# Designing a minibinder against a DUF2635 protein

The target was a DUF2635 domain-containing protein from Enterobacterales.

Target sequence: MFVVPAPERAVREPNSMRMLPDSGAWVPRNAFWLRRLRFKDVLEIPPPSKPAATRQTSAPAALSKQESSS

Starting minibinder: SAEAAVARIRRIGGWFKPSPHQAVEEIAAVLAENREALPEALRAFREVLRRNPETLRRYYPSLRESVSEVAPPDLAEEMLRIIREVAAEAQ

The predicted pose of the binder on its target:
């Protein structure tokens, strides 16, 4: 599923502790991420159509929102 | 070490407000990995909750649900007791 952080929320991947980018990411439909949906930490949205393969030669938002991984 | 576990819990506490459910789930993992330091680690968890009384009150039922779902039973018992005690203090 494709998810974005809900407004005013910050979500980290459980193993890497990397921030979920504001533009969203593909995540597995596992218990952790279903809890994030259930508690409104993230929103499920329609995936962007081909954001990296179409006409963007750079990674989306990689320079603007890279928090530390811990 | 006890210092490392406390430091990790305090760091998680820094983002408790924007993601309280993930924070308690991560704290449960720290407790599970550092059972030898439970008294110090549980005290650090109590401090996180005490610094965030509005968030604790707002998400009280769902925080208990998260802890019960993810933590080993003995740790869940301890965390739920602390959640209850701190919530009672904030009233």
């Amino acid at each position: 599923m494709f998810v974005v952080p809900a407004p005013e929320r910050a979500v980290r991947e459980p193993n890497s502790m990397r921030m979920l980018p504001d533009s969203g990411a593909w995540v597995p439909r596992n218990a952790f991420w279903l809890r994030r949906l259930r508690f409104k930490d993230v929103l499920e949205i329609p995936p962007p159509s081909k954001p990296a393969a179409t006409r963007q030669t750079s990674a989306p938002a990689a320079l603007s929102k890279q928090e530390s991984s811990s | 070490s006890a210092e490392a576990a406390v430091a990790r819990i305090r760091r998680i506490g820094g983002w408790f407000k924007p993601s309280p459910h993930q924070a308690v789930e991560e704290i449960a993992a720290v407790l599970a990995e550092n059972r030898e330091a439970l008294p110090e680690a549980l005290r650090a968890f109590r401090e996180v909750l005490r610094r965030n009384p509005e968030t604790l009150r707002r998400y009280y039922p769902s925080l208990r649900e998260s802890v019960s779902e993810v933590a080993p039973p003995d740790l869940a018992e301890e965390m739920l007791r602390i959640i209850r005690e701190v919530a009672a203090e904030a009233q």

All structures and binding changes described here were computed predictions, not measurements.

## Variant 1: E33→Q, Y59→L, A87→H

Binder Y59, in helix 4, hydrogen-bonded to target R9, while E33 and A87 had no lasting contact with the target. Judged against the starting design, the predicted effect on binding was an improvement.

None of the new residues engaged the target steadily. Binder W15 lost touch with target M17, and binder R58 lay near the like-charged target R9. These contacts did not explain the gain, but the Y59 hydrogen bond appeared dispensable. This variant became the running best.

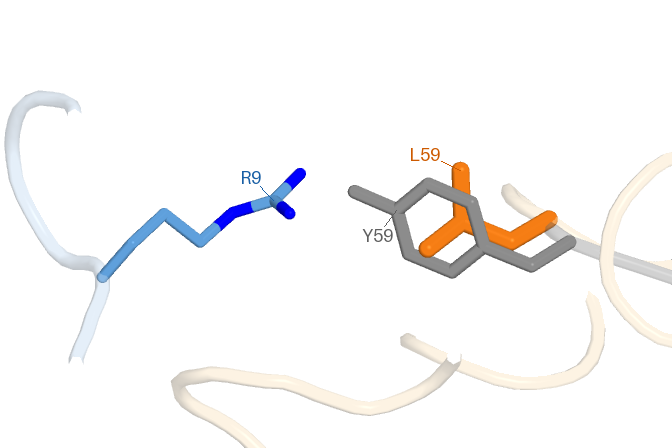
Y59→L beside target R9, with the old side chain in gray, the new one in orange and target residues in blue. In every panel, a dashed line is a polar contact in that particular model; only those that persist from model to model count as bonds in the text.

## Variant 2: P18→E, H21→F, Q22→R, E25→N

Binder P18 lay against target A10, sharing a backbone hydrogen bond with it. In binder helix 2, H21 touched target F39, Q22 bonded to the R12 backbone and touched R12 and F32, and E25 formed salt bridges with R35 and R36. The variant was predicted to bind far worse.

No reliable complex emerged. Removing an acid and adding an arginine probably suited this arginine-rich surface poorly, although no substitution could be blamed individually.

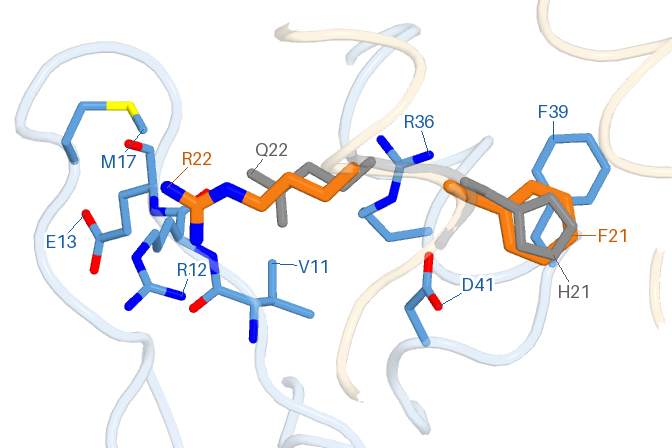
Q22→R and H21→F, overlaid on the earlier pose, near target R12, R36 and F39.

## Variant 3: P18→N, H21→E, S66→F

Binder P18 met target A10, while H21 and S66, from helices 2 and 4, both rested against target F39. Together, the substitutions tended to worsen modelled binding severely.

The binder could not be placed with confidence. A charged glutamate and a bulky phenylalanine may both have been awkward neighbours for the target's F39 ring.

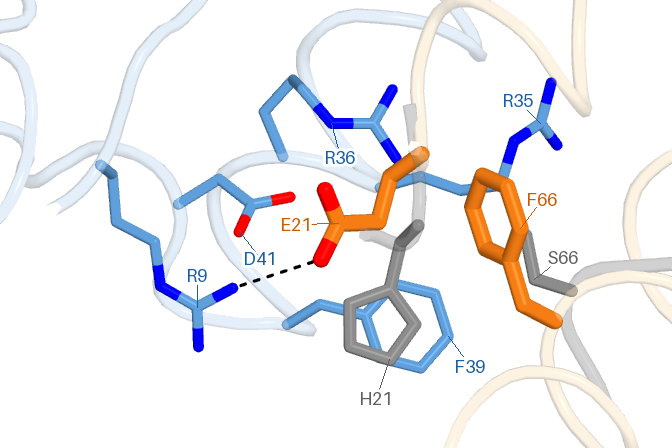
H21→E and S66→F near target R35, R36, F39 and D41.

## Variant 4: S66→Y

The small binder S66 sat against target F39. Replacing it with tyrosine was a large loss for predicted binding.

This substitution alone left no dependable bound arrangement. The likely cause was crowding, with too little room for a ring between binder helix 4 and the target helix.

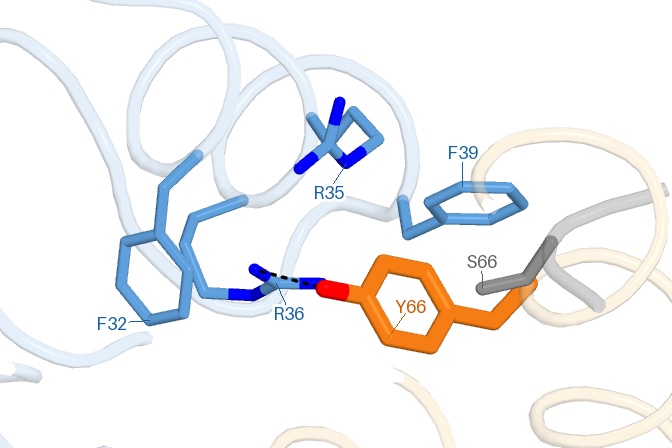
S66→Y among target F32, R35, R36 and F39.

## Variant 5: P18→A, E25→Y, E26→R, S66→K

Binder P18 touched target A10, E25 paired with target R35 and R36, and S66 touched target F39. Binder E26 had no regular partner. Predicted affinity turned out much lower.

The docking became uncertain. Two acids had gone and two bases had arrived, probably inviting repulsion from the target's arginines, and position 66 had again grown larger.

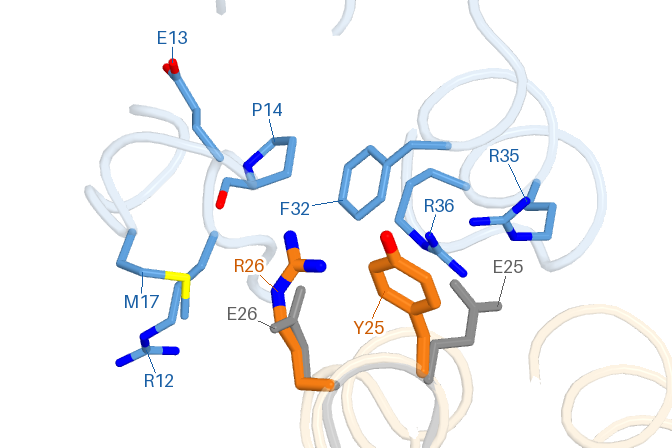
E25→Y and E26→R, overlaid on the earlier pose, near target R12, R35 and R36.

## Variant 6: P18→R, E25→A, E26→K, V70→F

Binder E25 and V70 both lay against target R35, with E25 also supplying salt bridges. P18 met target A10, and E26 made no steady contact. The computed effect on binding, judged against the running best, was a steep reduction.

No convincing complex formed. Alanine could not replace the salt bridges, and the added positive charge and the bulk at position 70 may have compounded the loss.

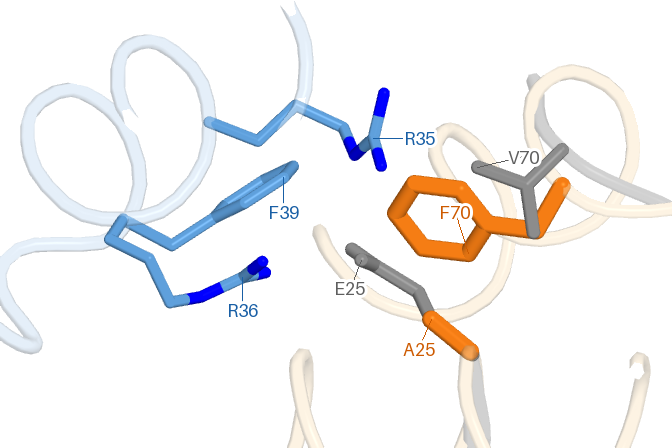
E25→A and V70→F, overlaid on the earlier pose, beside target R35, R36 and F39.

## Variant 7: S19→A, Q22→D, E25→K, E69→N

Binder S19 and Q22 hydrogen-bonded to the target backbone at A10 and R12, respectively. Binder E25 paired with target R35 and R36, and E69 with R38. The variant probably bound far worse, according to the prediction.

Its position on the target was unresolved. Plausibly, polar anchors to both the target's loop and its helix had been lost, with lysine now facing arginines.

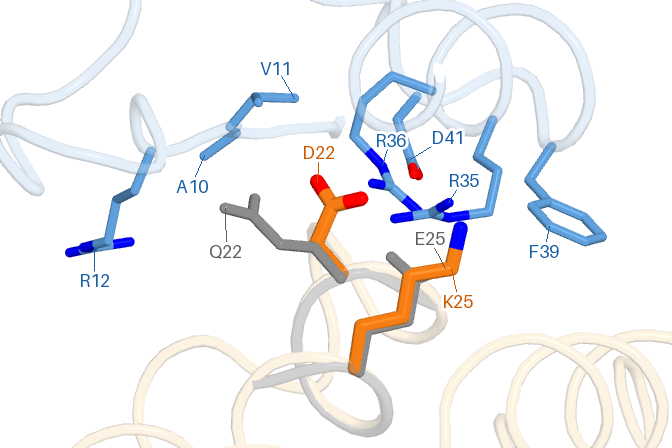
Q22→D and E25→K, overlaid on the earlier pose, near target A10, R12, R35 and R36.

## Variant 8: R11→E

Binder R11, in helix 1, had no persistent target contact. Reversing its charge tended to improve predicted binding.

E11 made no steady contact either. A more negative binder may have complemented the basic target surface at longer range. The substitution joined the running best.

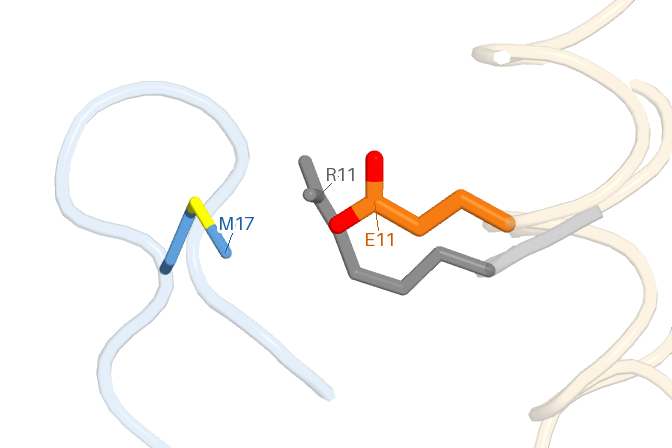
R11→E with target M17.

## Variant 9: I9→V, A29→R, A41→L, E65→Q

Binder E65, in helix 4, leaned against target F39, whereas I9, A29 and A41 did not engage the target. The combination was a gain for modelled binding.

Q65 kept the contact with F39, and the other new residues found no partners. Binder W15 regained target M17, while binder E69 stopped resting against target R35. A neutral amide may have suited the aromatic ring better than an acid, but its contribution was not isolated. All four substitutions were carried forward.

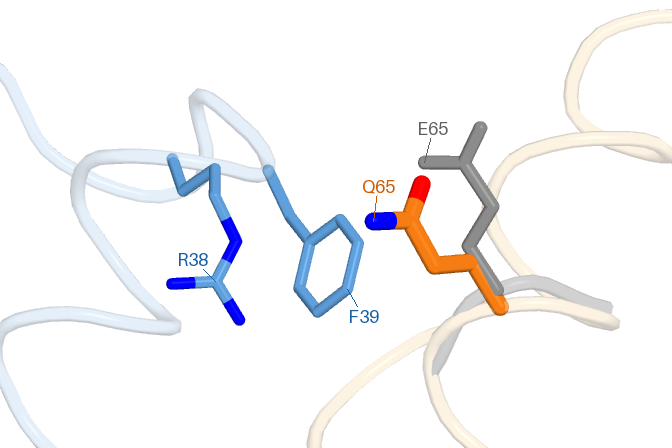
E65→Q beside target R38 and F39.

## Variant 10: E25→D

Binder E25 lay along target R35 and formed salt bridges with R35 and R36. With aspartate in its place, predicted affinity turned out far lower.

D25 kept both salt bridges but no longer nestled against R35, which now hydrogen-bonded to binder S66 and paired with binder E69. Charge alone therefore seemed insufficient. Glutamate's extra methylene probably provided the reach and close fit that this site needed.

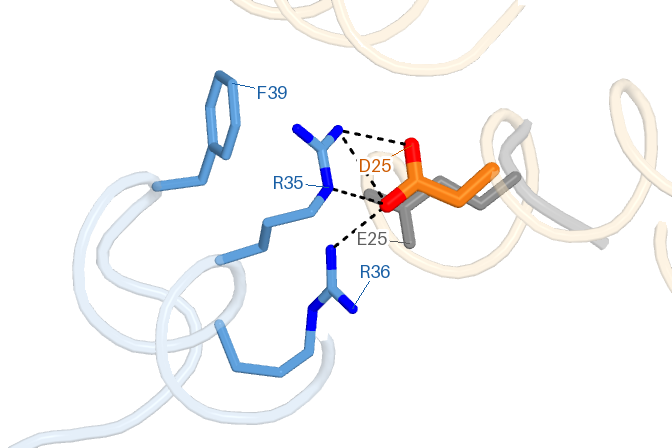
E25→D facing target R35, R36 and F39.

## Variant 11: P18→W, Q22→W, Q65→M

Binder P18 shared a backbone hydrogen bond with target A10, Q22 engaged target R12 and F32, and Q65 touched target F39. Against the running best, the expected effect on binding was a large reduction.

No trustworthy complex was found. Tryptophan at position 22 may have been too bulky to reproduce glutamine's bond to the target backbone, though the other substitutions could also have contributed.

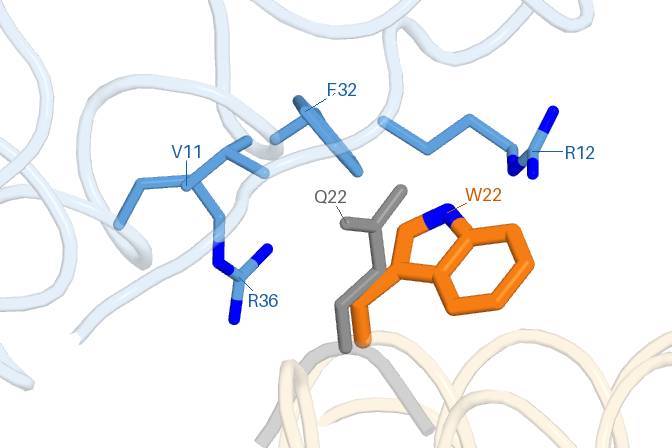
Q22→W among target V11, R12, F32 and R36.

## Variant 12: P18→M, P20→A, E69→R

Binder P18 bonded to the backbone of target A10, P20 rested against target R9, and E69 paired with target R38. This variant was expected to bind much more weakly.

The binding mode became indeterminate. Losing both prolines may have loosened the segment around binder S19, while arginine at position 69 would have opposed target R38.

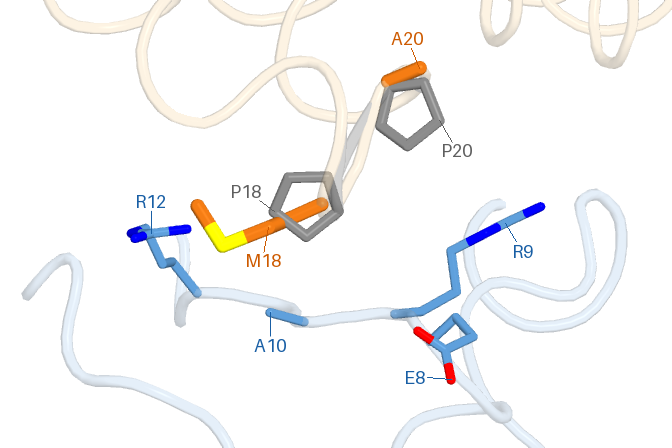
P18→M and P20→A, overlaid on the earlier pose, beside target E8, R9, A10 and R12.

## Variant 13: W15→Y, E25→I, S66→M, V70→T

Binder W15 covered target R12 and M17, E25 paired with target R35 and R36, S66 touched target F39, and V70 touched target R35. These substitutions tended to worsen computed binding greatly.

The chains had no well-defined fit. Removing E25 and enlarging S66 had each been costly alone, making them likely causes and leaving the roles of W15 and V70 unsettled.

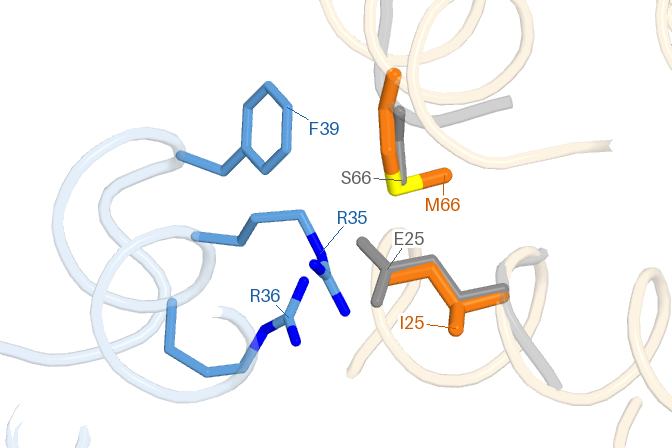
E25→I and S66→M, overlaid on the earlier pose, near target R35, R36 and F39.

## Variant 14: P20→I, E25→L, L59→R, S66→V

Binder P20 contacted target R9, which L59 only grazed. Binder E25 held target R35 and R36, and S66 adjoined target F39. The set was a heavy loss for predicted binding.

No credible placement resulted. Leucine offered hydrocarbon surface at position 25 without the charge, and arginine at position 59 may have repelled target R9.

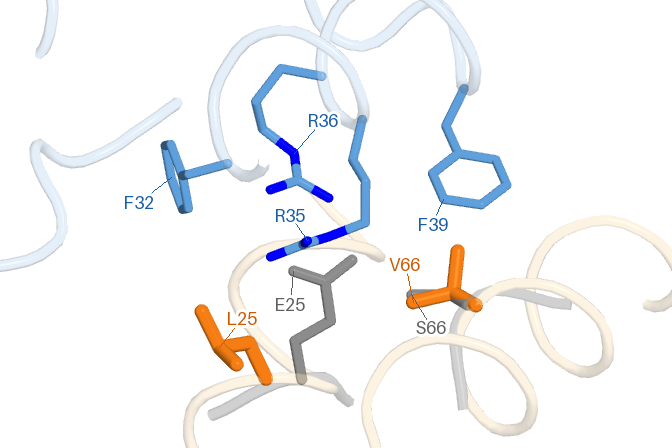
E25→L and S66→V, overlaid on the earlier pose, near target F32, R35, R36 and F39.

## Variant 15: H21→I

In the running best, binder H21 touched target F39 and D41 and hydrogen-bonded to D41. Modelled affinity following the substitution turned out lower.

I21 retained F39 but lost D41, and binder S66 and E69 gained polar contacts with target R35. Histidine probably fitted better because it could serve both an aromatic and an acidic neighbour.

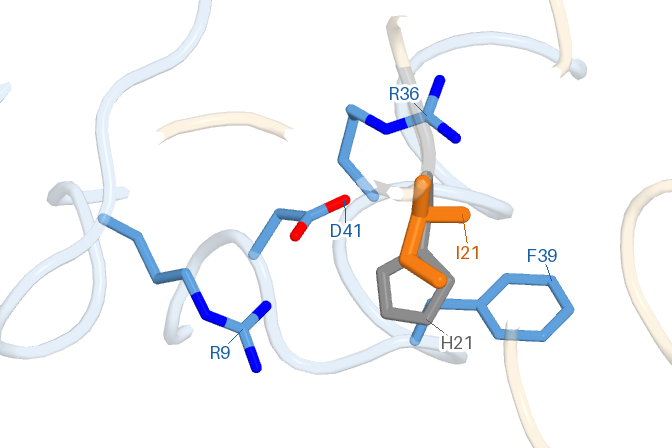
H21→I near target R9, R36, F39 and D41.

## Variant 16: S19→D, E25→D, L59→A, S62→V

Binder S19 bonded to the backbone of target A10, and E25 paired with target R35 and R36. Binder L59 brushed target R9, and S62 touched target F39. The predicted effect on binding was a sharp reduction.

Unlike E25→D alone, this combination gave no reliable complex. Losing the S19 hydroxyl or adding a branched side chain at position 62 may have deepened the damage.

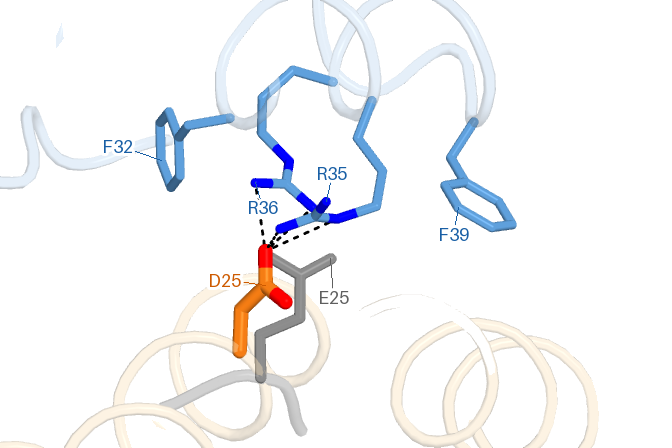
E25→D near target F32, R35, R36 and F39.

## What the predictions favored

Variant 9 was the best design overall, with a confidently modelled interface and far better predicted binding than the start. It carried I9→V, R11→E, A29→R, E33→Q, A41→L, Y59→L, E65→Q and A87→H.

Final minibinder: SAEAAVARVREIGGWFKPSPHQAVEEIARVLAQNREALPELLRAFREVLRRNPETLRRLYPSLRQSVSEVAPPDLAEEMLRIIREVHAEAQ

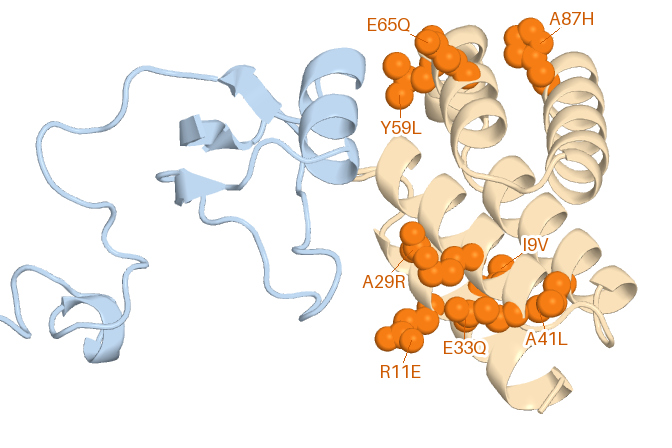
The final complex, with the target in pale blue, the binder in pale orange and side chains that differ from the start as orange spheres.

Against the target helix, single substitutions gave the clearest guidance. The predictions favored glutamate at binder position 25, with the charge and length to engage target R35 and R36. They also favored a small serine at 66 beside target F39, and histidine at 21 to meet both F39 and D41. Binder S62 and Q65 completed the surround of F39, while E69 paired with target R38 and V70 touched R35.

Against the target loop, the best design kept backbone hydrogen bonds from binder P18, S19 and Q22, along with nonpolar contacts from W15 and P20. These positions were only changed in combinations, so their individual requirements remained less certain.

The predictions argued against shortening or neutralizing E25, enlarging S66, making position 21 purely hydrophobic and, more tentatively, placing positive charge opposite the target's arginines. They favored preserving the central contacts and adjusting the periphery, as with R11→E.